Mutating a minibinder against a GatB/YqeY domain-containing protein

Target, a GatB/YqeY domain-containing protein: MLLEQIKKDQIKARKSEDRSTHHGKVRINALTTLIGEASPSGNQVVTDEQVQSVIRKFVKNIDEAVTEIRKRVVSVSNDMTNQEVMDILKTDIKFTDLMIERELLSSYLPKVFGEEHIKEVLSQLVGGSNIGQVMGACKKAASAKGLLFDGALVKKVLG

Starting binder: MTEEEFLAEFRRRLEAVRRLEDLAVVVDEFARRAAGTATPSAREFFESMRRALALTRGKRTLESARRFLLAALEFLGEAQMREARRERARRGQ

Folding the sequences together gives this model.
């Protein structure tokens, strides 16, 4: 199951040729932290969906930290372009570490049931469907395709 | 010399550079001067400054490269000062 795959990946990372590089250490630490947070207490069994919920929480926290770093970059110089802001972010080891973590953790999440998928579901529904019927249809279609359901994105597409 | 005074001198030296290739000379000089204090935050700072220098290589005028390095210095210097304060607080200083 997903937690067991993550544990296997952590062992592989600890044995890898790049294990002592900064990039390797960031990945090992991210997996170790995730395993600790997602592991059940006692004899409880954790589902793949519960593990993914923990991963989404970590990704959300990373996104908040990245937003804070970006704000500090914008504050230090007048009239920087978006490219200049990104180039400065790329120089920062803490930003780089967050991006490494984000990419790794996101790789365990299914792809998102996106706008094109939502529009396809909408095209199949009869006129007069309410938001609950749309949400239910999108959630069911996302599950059937093994894709991540995002109710906020469905609302955005409807609005 | 305080961390603030060190960063201010580094800024002034970058402002005084007259040739594109001399930006690297100044960055390397200040990295060597800081090596005696070899804190984790100081090492991270100079790794980041070298990365910024690499991003200027080959495609920027002196003025454009200097402006970018000075912006990076200001951002990374503020971050380094914040981390240095946290390191001192953990030691009870």
């Amino acid at each position: 199951m997903l937690l067991e795959q993550i544990k296997k990946d952590q062992i592989k990372a600890r044995k890898s040729e790049d294990r002592s590089t900064h990039h390797g250490k960031v990945r090992i630490n991210a997996l170790t932290t995730l395993i600790g947070e997602a592991s059940p207490s006692g004899n409880q069994v954790v589902t793949d969906e519960q593990v993914q919920s923990v991963i989404r929480k970590f990704v959300k926290n990373i996104d908040e930290a990245v937003t804070e770093i970006r704000k500090r970059v914008v504050s230090v110089s007048n009239d920087m372009t978006n490219q200049e802001v990104m180039d400065i972010l790329k120089t920062d080891i803490k930003f780089t570490d967050l991006m490494i973590e984000r990419e790794l953790l996101s790789s365990y999440l299914p792809k998102v049931f996106g706008e094109e998928h939502i529009k396809e579901v909408l095209s199949q529904l009869v006129g007069g469907s309410n938001i609950g019927q749309v949400m239910g249809a999108c959630k069911k279609a996302a599950s059937a395709k093994g894709l991540l359901f995002d109710g906020a994105l469905v609302k955005k597409v409807l609005g | 010399m305080t961390e603030e005074e060190f960063l201010a001198e580094f800024r002034r030296r970058l402002e005084a550079v007259r040739r594109l290739e001399d930006l690297a000379v100044v960055v390397d000089e200040f990295a060597r001067r800081a090596a005696g204090t070899a804190t984790p935050s100081a090492r991270e700072f100079f790794e980041s400054m070298r990365r910024a220098l690499a991003l200027t290589r080959g495609k920027r005028t002196l003025e454009s490269a200097r402006r970018f390095l000075l912006a990076a210095l200001e951002f990374l210097g503020e971050a380094q000062m914040r981390e240095a304060r946290r390191e001192r607080a953990r030691r009870g200083q």

All structures and binding effects here come from computation, not from measurement.

Round 1. Binder L55 rests against target D87, and binder R67 forms a salt bridge with target E84. Does L55K+R67H improve predicted binding?

Result: No, it makes predicted binding worse. K55 pairs with target D87, and H67 hydrogen bonds to target S77 and D79. The binder shifts, gaining some contacts but losing others at target T91 and I93. The new polar pairs may not repay those losses.

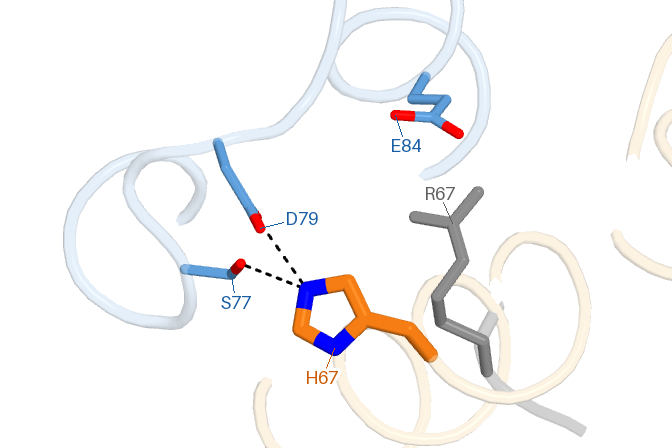
R67H near target S77, D79 and E84, with the old side chain gray, the new one orange and target residues blue. Throughout, dashed lines are the polar contacts of just the one model drawn; a bond that most other predictions lack is treated as absent in the text.

Round 2. Binder E44 lies against target I93, while binder R67 pairs with target E84. Would E44I+R67A be a gain or a loss for binding?

Result: A large predicted loss. No reliable bound arrangement emerges, so contacts cannot explain it. Both rounds so far remove R67, which suggests that its salt bridge matters.

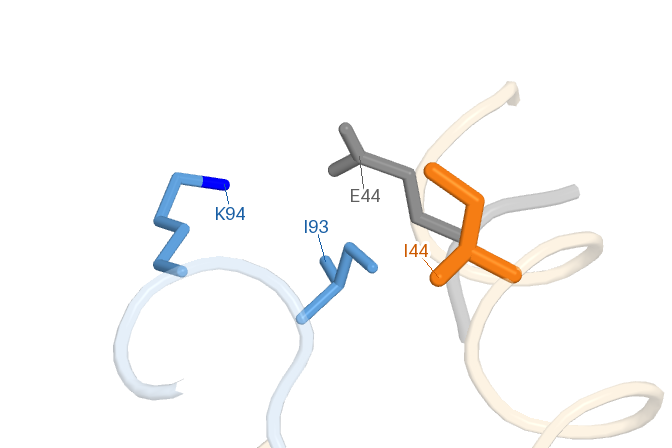
Overlay of E44I beside target I93 and K94.

Round 3. Binder F75 sits among target I69, R72, V73, I88 and D92, and binder L76 also touches D92. What is the verdict on F75D+L76E: tighter, looser or the same?

Result: Much looser, by prediction, with no dependable placement of the binder. Two acidic side chains probably fit poorly into a largely nonpolar patch whose D92 is already negative.

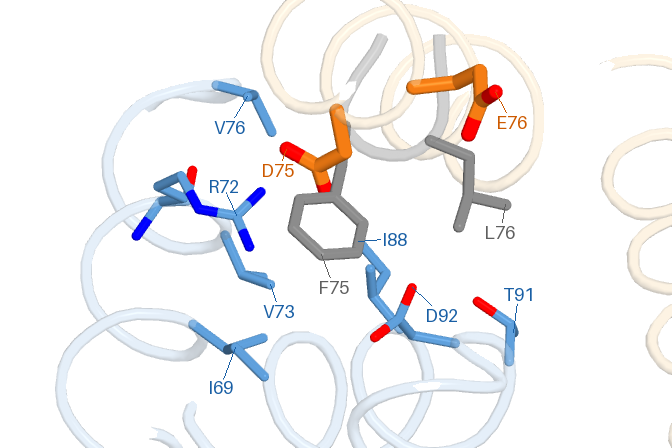
Overlay of F75D+L76E among target I69, R72, V73, I88 and D92.

Round 4. Binder S48 hydrogen bonds to the backbone of target T91, while binder A65 has no lasting target contact. Is S48K+A65D a gain-of-affinity change?

Result: No, predicted affinity falls sharply, and the binding geometry becomes uncertain. Lysine may be too long for serine's place, or aspartate may disturb the binder's fourth helix.

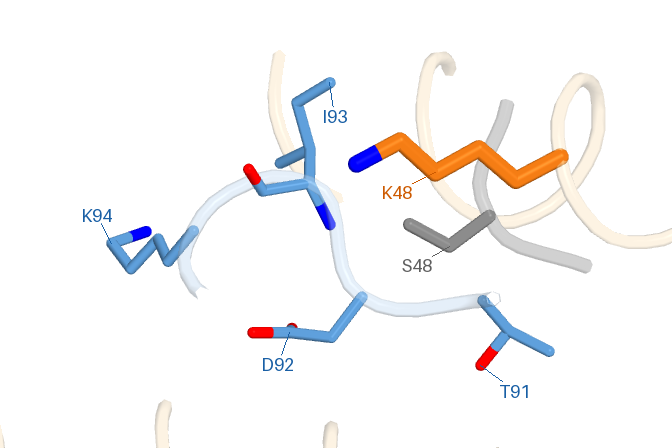
Overlay of S48K near target T91, D92, I93 and K94.

Round 5. In the binder's third helix, P40 makes no consistent target contact and E44 touches target I93. Can I order P40E+E44H without worrying about losing binding?

Result: Yes, binding is predicted to improve, and this variant becomes the template, the design that further mutations build on. The binder shifts, and E40 meets target H22 and I93. H44 nestles against target T91, I93 and T96, hydrogen bonding to T96 and the K90 backbone. A ring that both packs and bonds plausibly suits this partly polar site, though either mutation could be responsible.

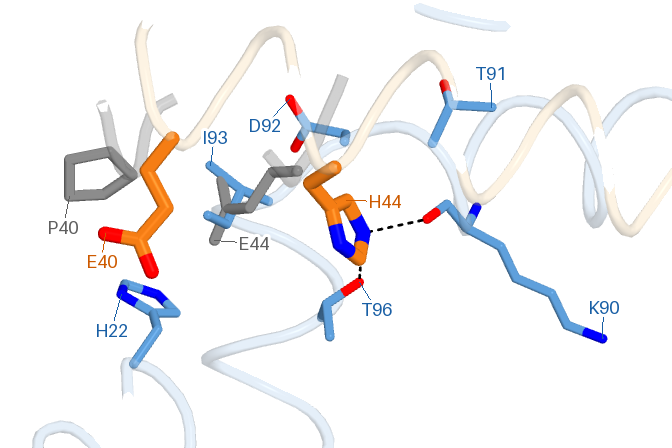
Overlay of P40E+E44H with target H22, K90, T91, I93 and T96.

Round 6. In the template, binder A52 touches target D87 from the third helix. Is binding better after A52I, or not?

Result: Better, the prediction says, and A52I joins the template. I52 still touches target D87, binder H44 adds contact with target D92, and binder R60 loses a salt bridge to target E84. The larger side chain probably fills the space beside D87 more fully.

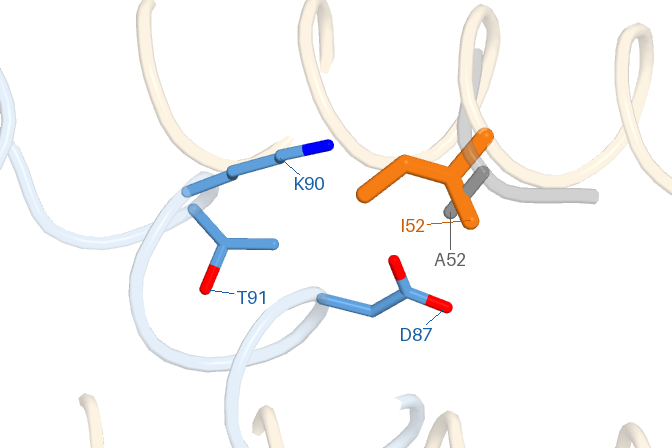
A52I beside target D87, K90 and T91.

Round 7. Binder H44 bonds to target K90 and T96, while binder R82 lies against the similarly charged target R72. Does H44V+R82W improve predicted binding?

Result: No, predicted binding is worse. V44 keeps only the contact with target I93, and W82 just grazes target R72. Losing histidine's hydrogen bonds likely outweighs any relief from charge repulsion.

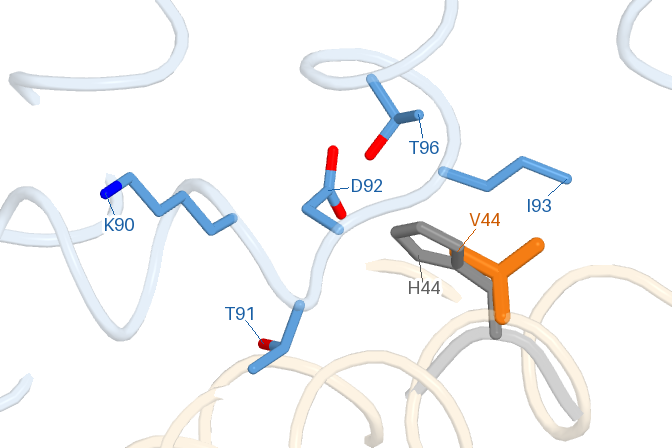
H44V with target K90, T91, I93 and T96.

Round 8. Binder R82 and R86, in the fourth helix, both put positive charge near target R72. Would R82Q+R86E be a gain or a loss for binding?

Result: Neither one, as computed, so the template stays. Q82 has no regular target contact, and E86 forms a salt bridge with target K94. The charges look better matched, but water may screen them enough that they count for little.

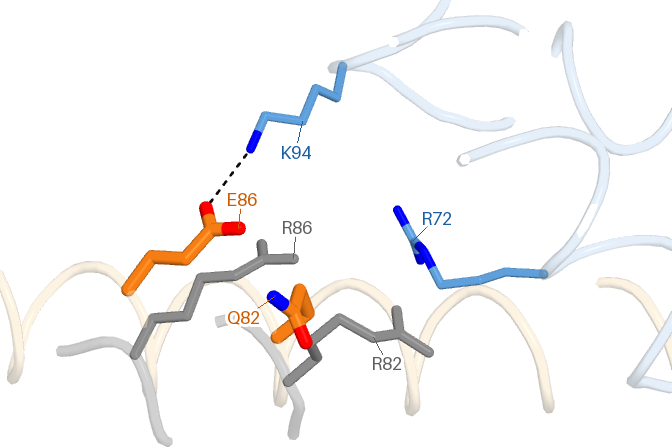
R82Q+R86E near target R72 and K94.

Round 9. Binder L62 has no persistent target contact, while binder F75 touches target R72, V73, V76, I88 and D92. What is the verdict on L62F+F75H: tighter, looser or the same?

Result: Tighter, by prediction, and both mutations enter the template. H75 stays against target V73, I88 and D92 and adds a hydrogen bond to D92, while binder F68 gains contact with target T91. Giving the aspartate a polar partner is the likeliest benefit, although F62, still off the interface, could help indirectly.

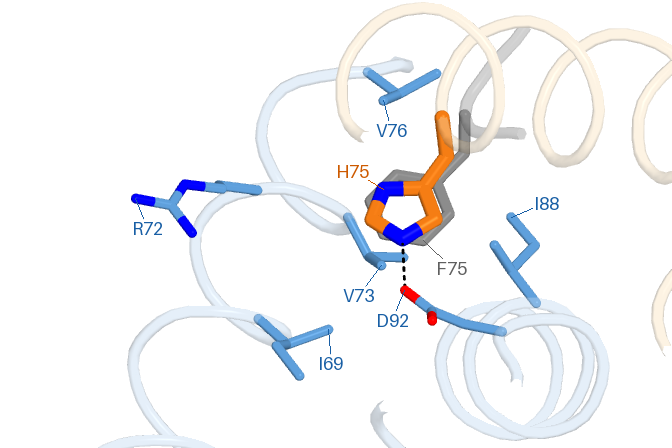
F75H among target R72, V73, V76, I88 and D92.

Round 10. Binder S41 only brushes target I93, and binder H44 reaches target K90, T91, I93 and T96. Is S41V+H44L a gain-of-affinity change?

Result: No, it greatly reduces predicted affinity. V41 and L44 both settle against target I93, but binder E40 loses that contact and histidine's hydrogen bonds disappear. Nonpolar contact with I93 seems a poor substitute for them.

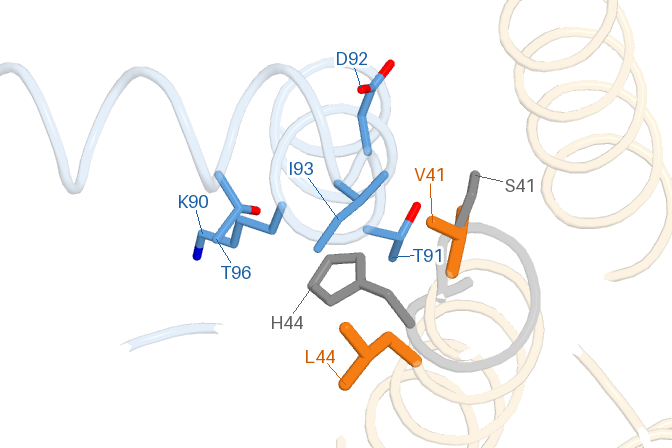
S41V+H44L with target K90, T91, I93 and T96.

Round 11. Binder A71 lightly touches target V76 and I88, and binder E78 skims that same V76. Can I order A71E+E78M without worrying about losing binding?

Result: Yes, binding is expected to hold about steady, though the template is not replaced. E71 rests on target V76 and S77 and hydrogen bonds to S77, while M78 finds no stable partner. The new bond may merely replace one with water.

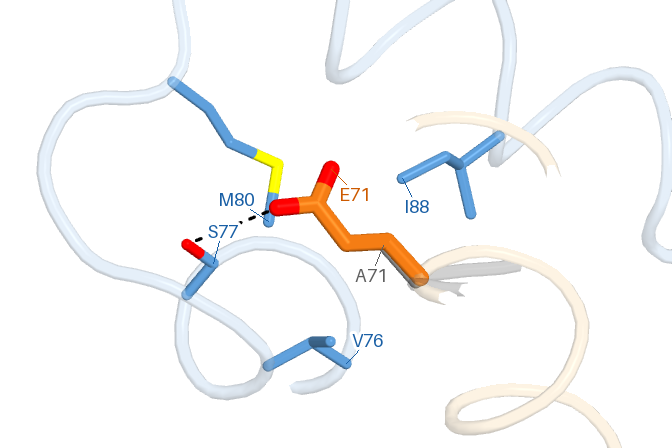
A71E near target V76, S77, M80 and I88.

Round 12. Binder F45 leans on target T91, and binder H75 hydrogen bonds to target D92. Is binding better after F45Q+H75F, or not?

Result: Not better, and predicted to be far worse. Q45 touches and hydrogen bonds to target T91. F75 regains its wider contacts but cannot make the bond to target D92, and binder A72 loses contact with target I88. The drop seems larger than undoing round 9 would explain, so losing the F45 ring probably hurts too.

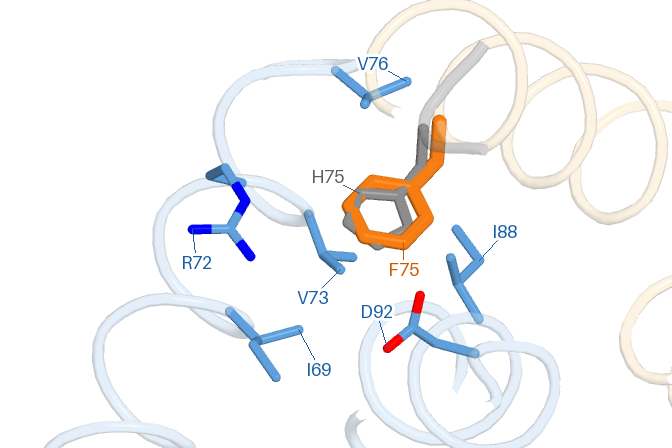
H75F among target R72, V73, V76, I88 and D92.

Round 13. Binder H44 bonds to target K90 and T96, and binder A72 sits against target I88. Does H44R+A72I improve predicted binding?

Result: No, it makes predicted binding much worse, leaving no trustworthy bound structure. Arginine may not fit histidine's site, isoleucine may crowd target I88, or both.

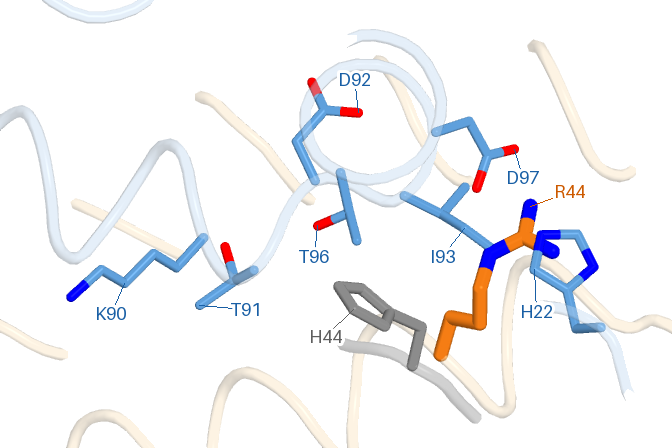
Overlay of H44R near target H22, K90, T91, I93 and T96.

Round 14. Binder H44 spans target K90, T91, I93 and T96, while binder R82 touches target R72. Would H44N+R82S be a gain or a loss for binding?

Result: A large computed loss. N44 touches target I93 and bonds to the T91 backbone instead of K90 and T96, while S82 hardly reaches target R72. Since replacing R82 is tolerated in round 8, H44N is the likelier cause. Polarity without histidine's shape appears insufficient.

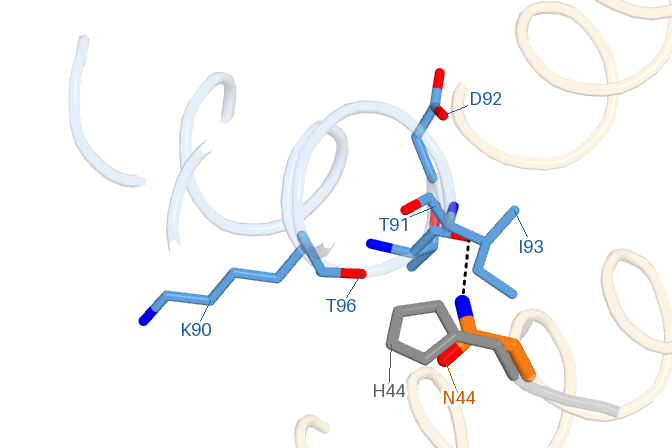
H44N with target K90, T91, I93 and T96.

Round 15. Binder E40 contacts target H22 and I93, and binder E74 lies against target V76. What is the verdict on E40S+E74R: tighter, looser or the same?

Result: About the same in the prediction, so the template stands. S40 only grazes target I93, while R74 keeps the contact with target V76 and bonds to its backbone. Either the effects cancel or neither position is very demanding.

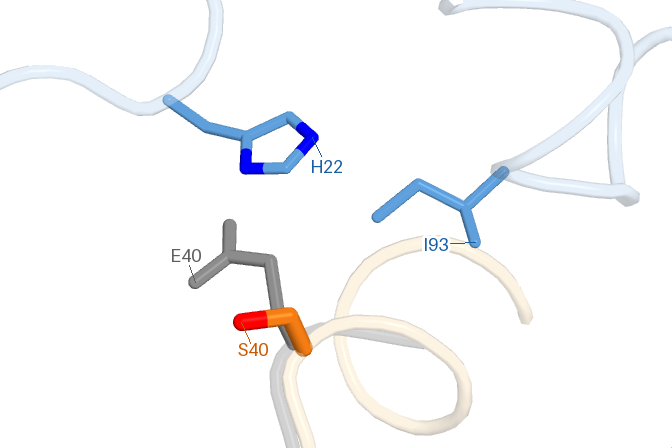
E40S beside target H22 and I93.

Round 16. Binder I52 rests on target D87, and binder R82 on target R72. Is I52N+R82E a gain-of-affinity change?

Result: No, predicted affinity is roughly unchanged, and neither mutation is kept. N52 hydrogen bonds to target D87, and E82 makes no lasting target contact. Position 52 may simply favor a side chain larger than alanine that engages D87, by either packing or bonding.

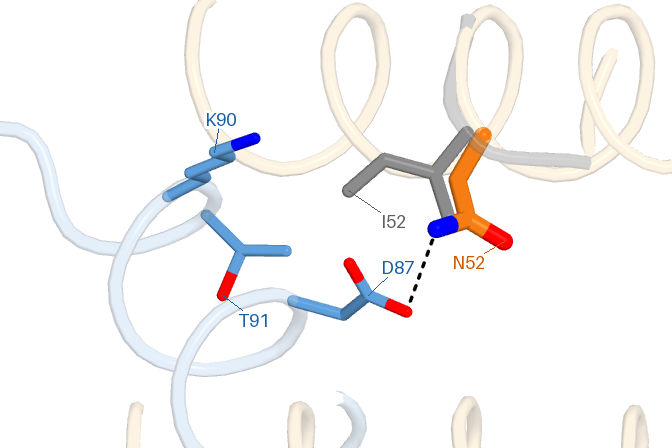
I52N beside target D87, K90 and T91.

The best design overall carries P40E+E44H+A52I+L62F+F75H and is predicted to bind far better than the start.

Final binder: MTEEEFLAEFRRRLEAVRRLEDLAVVVDEFARRAAGTATESARHFFESMRRILALTRGKRTFESARRFLLAALEHLGEAQMREARRERARRGQ

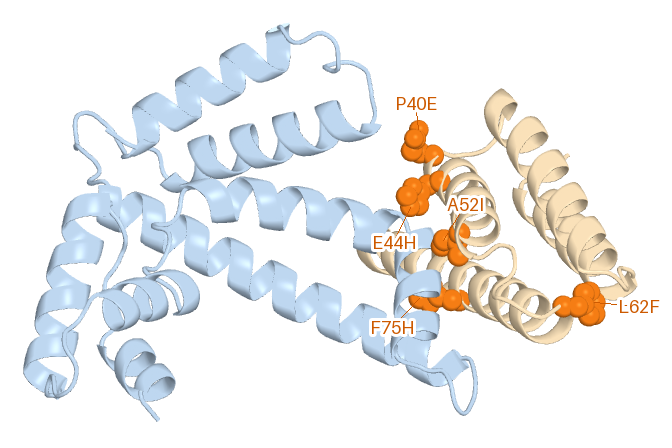
The final complex, with the target pale blue, the binder pale orange and side chains that differ from the start as orange spheres.

The predictions favor a binder whose third and fourth helices cover the target from E84 to T96, along with target V73 and V76. Two binder histidines appear central, although neither is tested alone. H44 packs against target T91 and I93 while bonding to K90 and T96, and H75 packs against target V73 and I88 while bonding to D92.

Around them, the favored binder keeps aromatic F45 and small, polar S48 at target T91, and positive R67 opposite target E84. Its F68 and small A72 lie against target I88, and isoleucine or perhaps asparagine at 52 meets target D87. Binder positions 40, 71, 74, 78, 82 and 86 look more tolerant, and added hydrogen bonds or salt bridges there bring no clear predicted gain.

The predictions argue against replacing binder H44 with an aliphatic residue, asparagine or arginine, and against placing acids at 75 and 76 beside target D92. With less certainty, they also disfavor enlarging binder S48 or A72.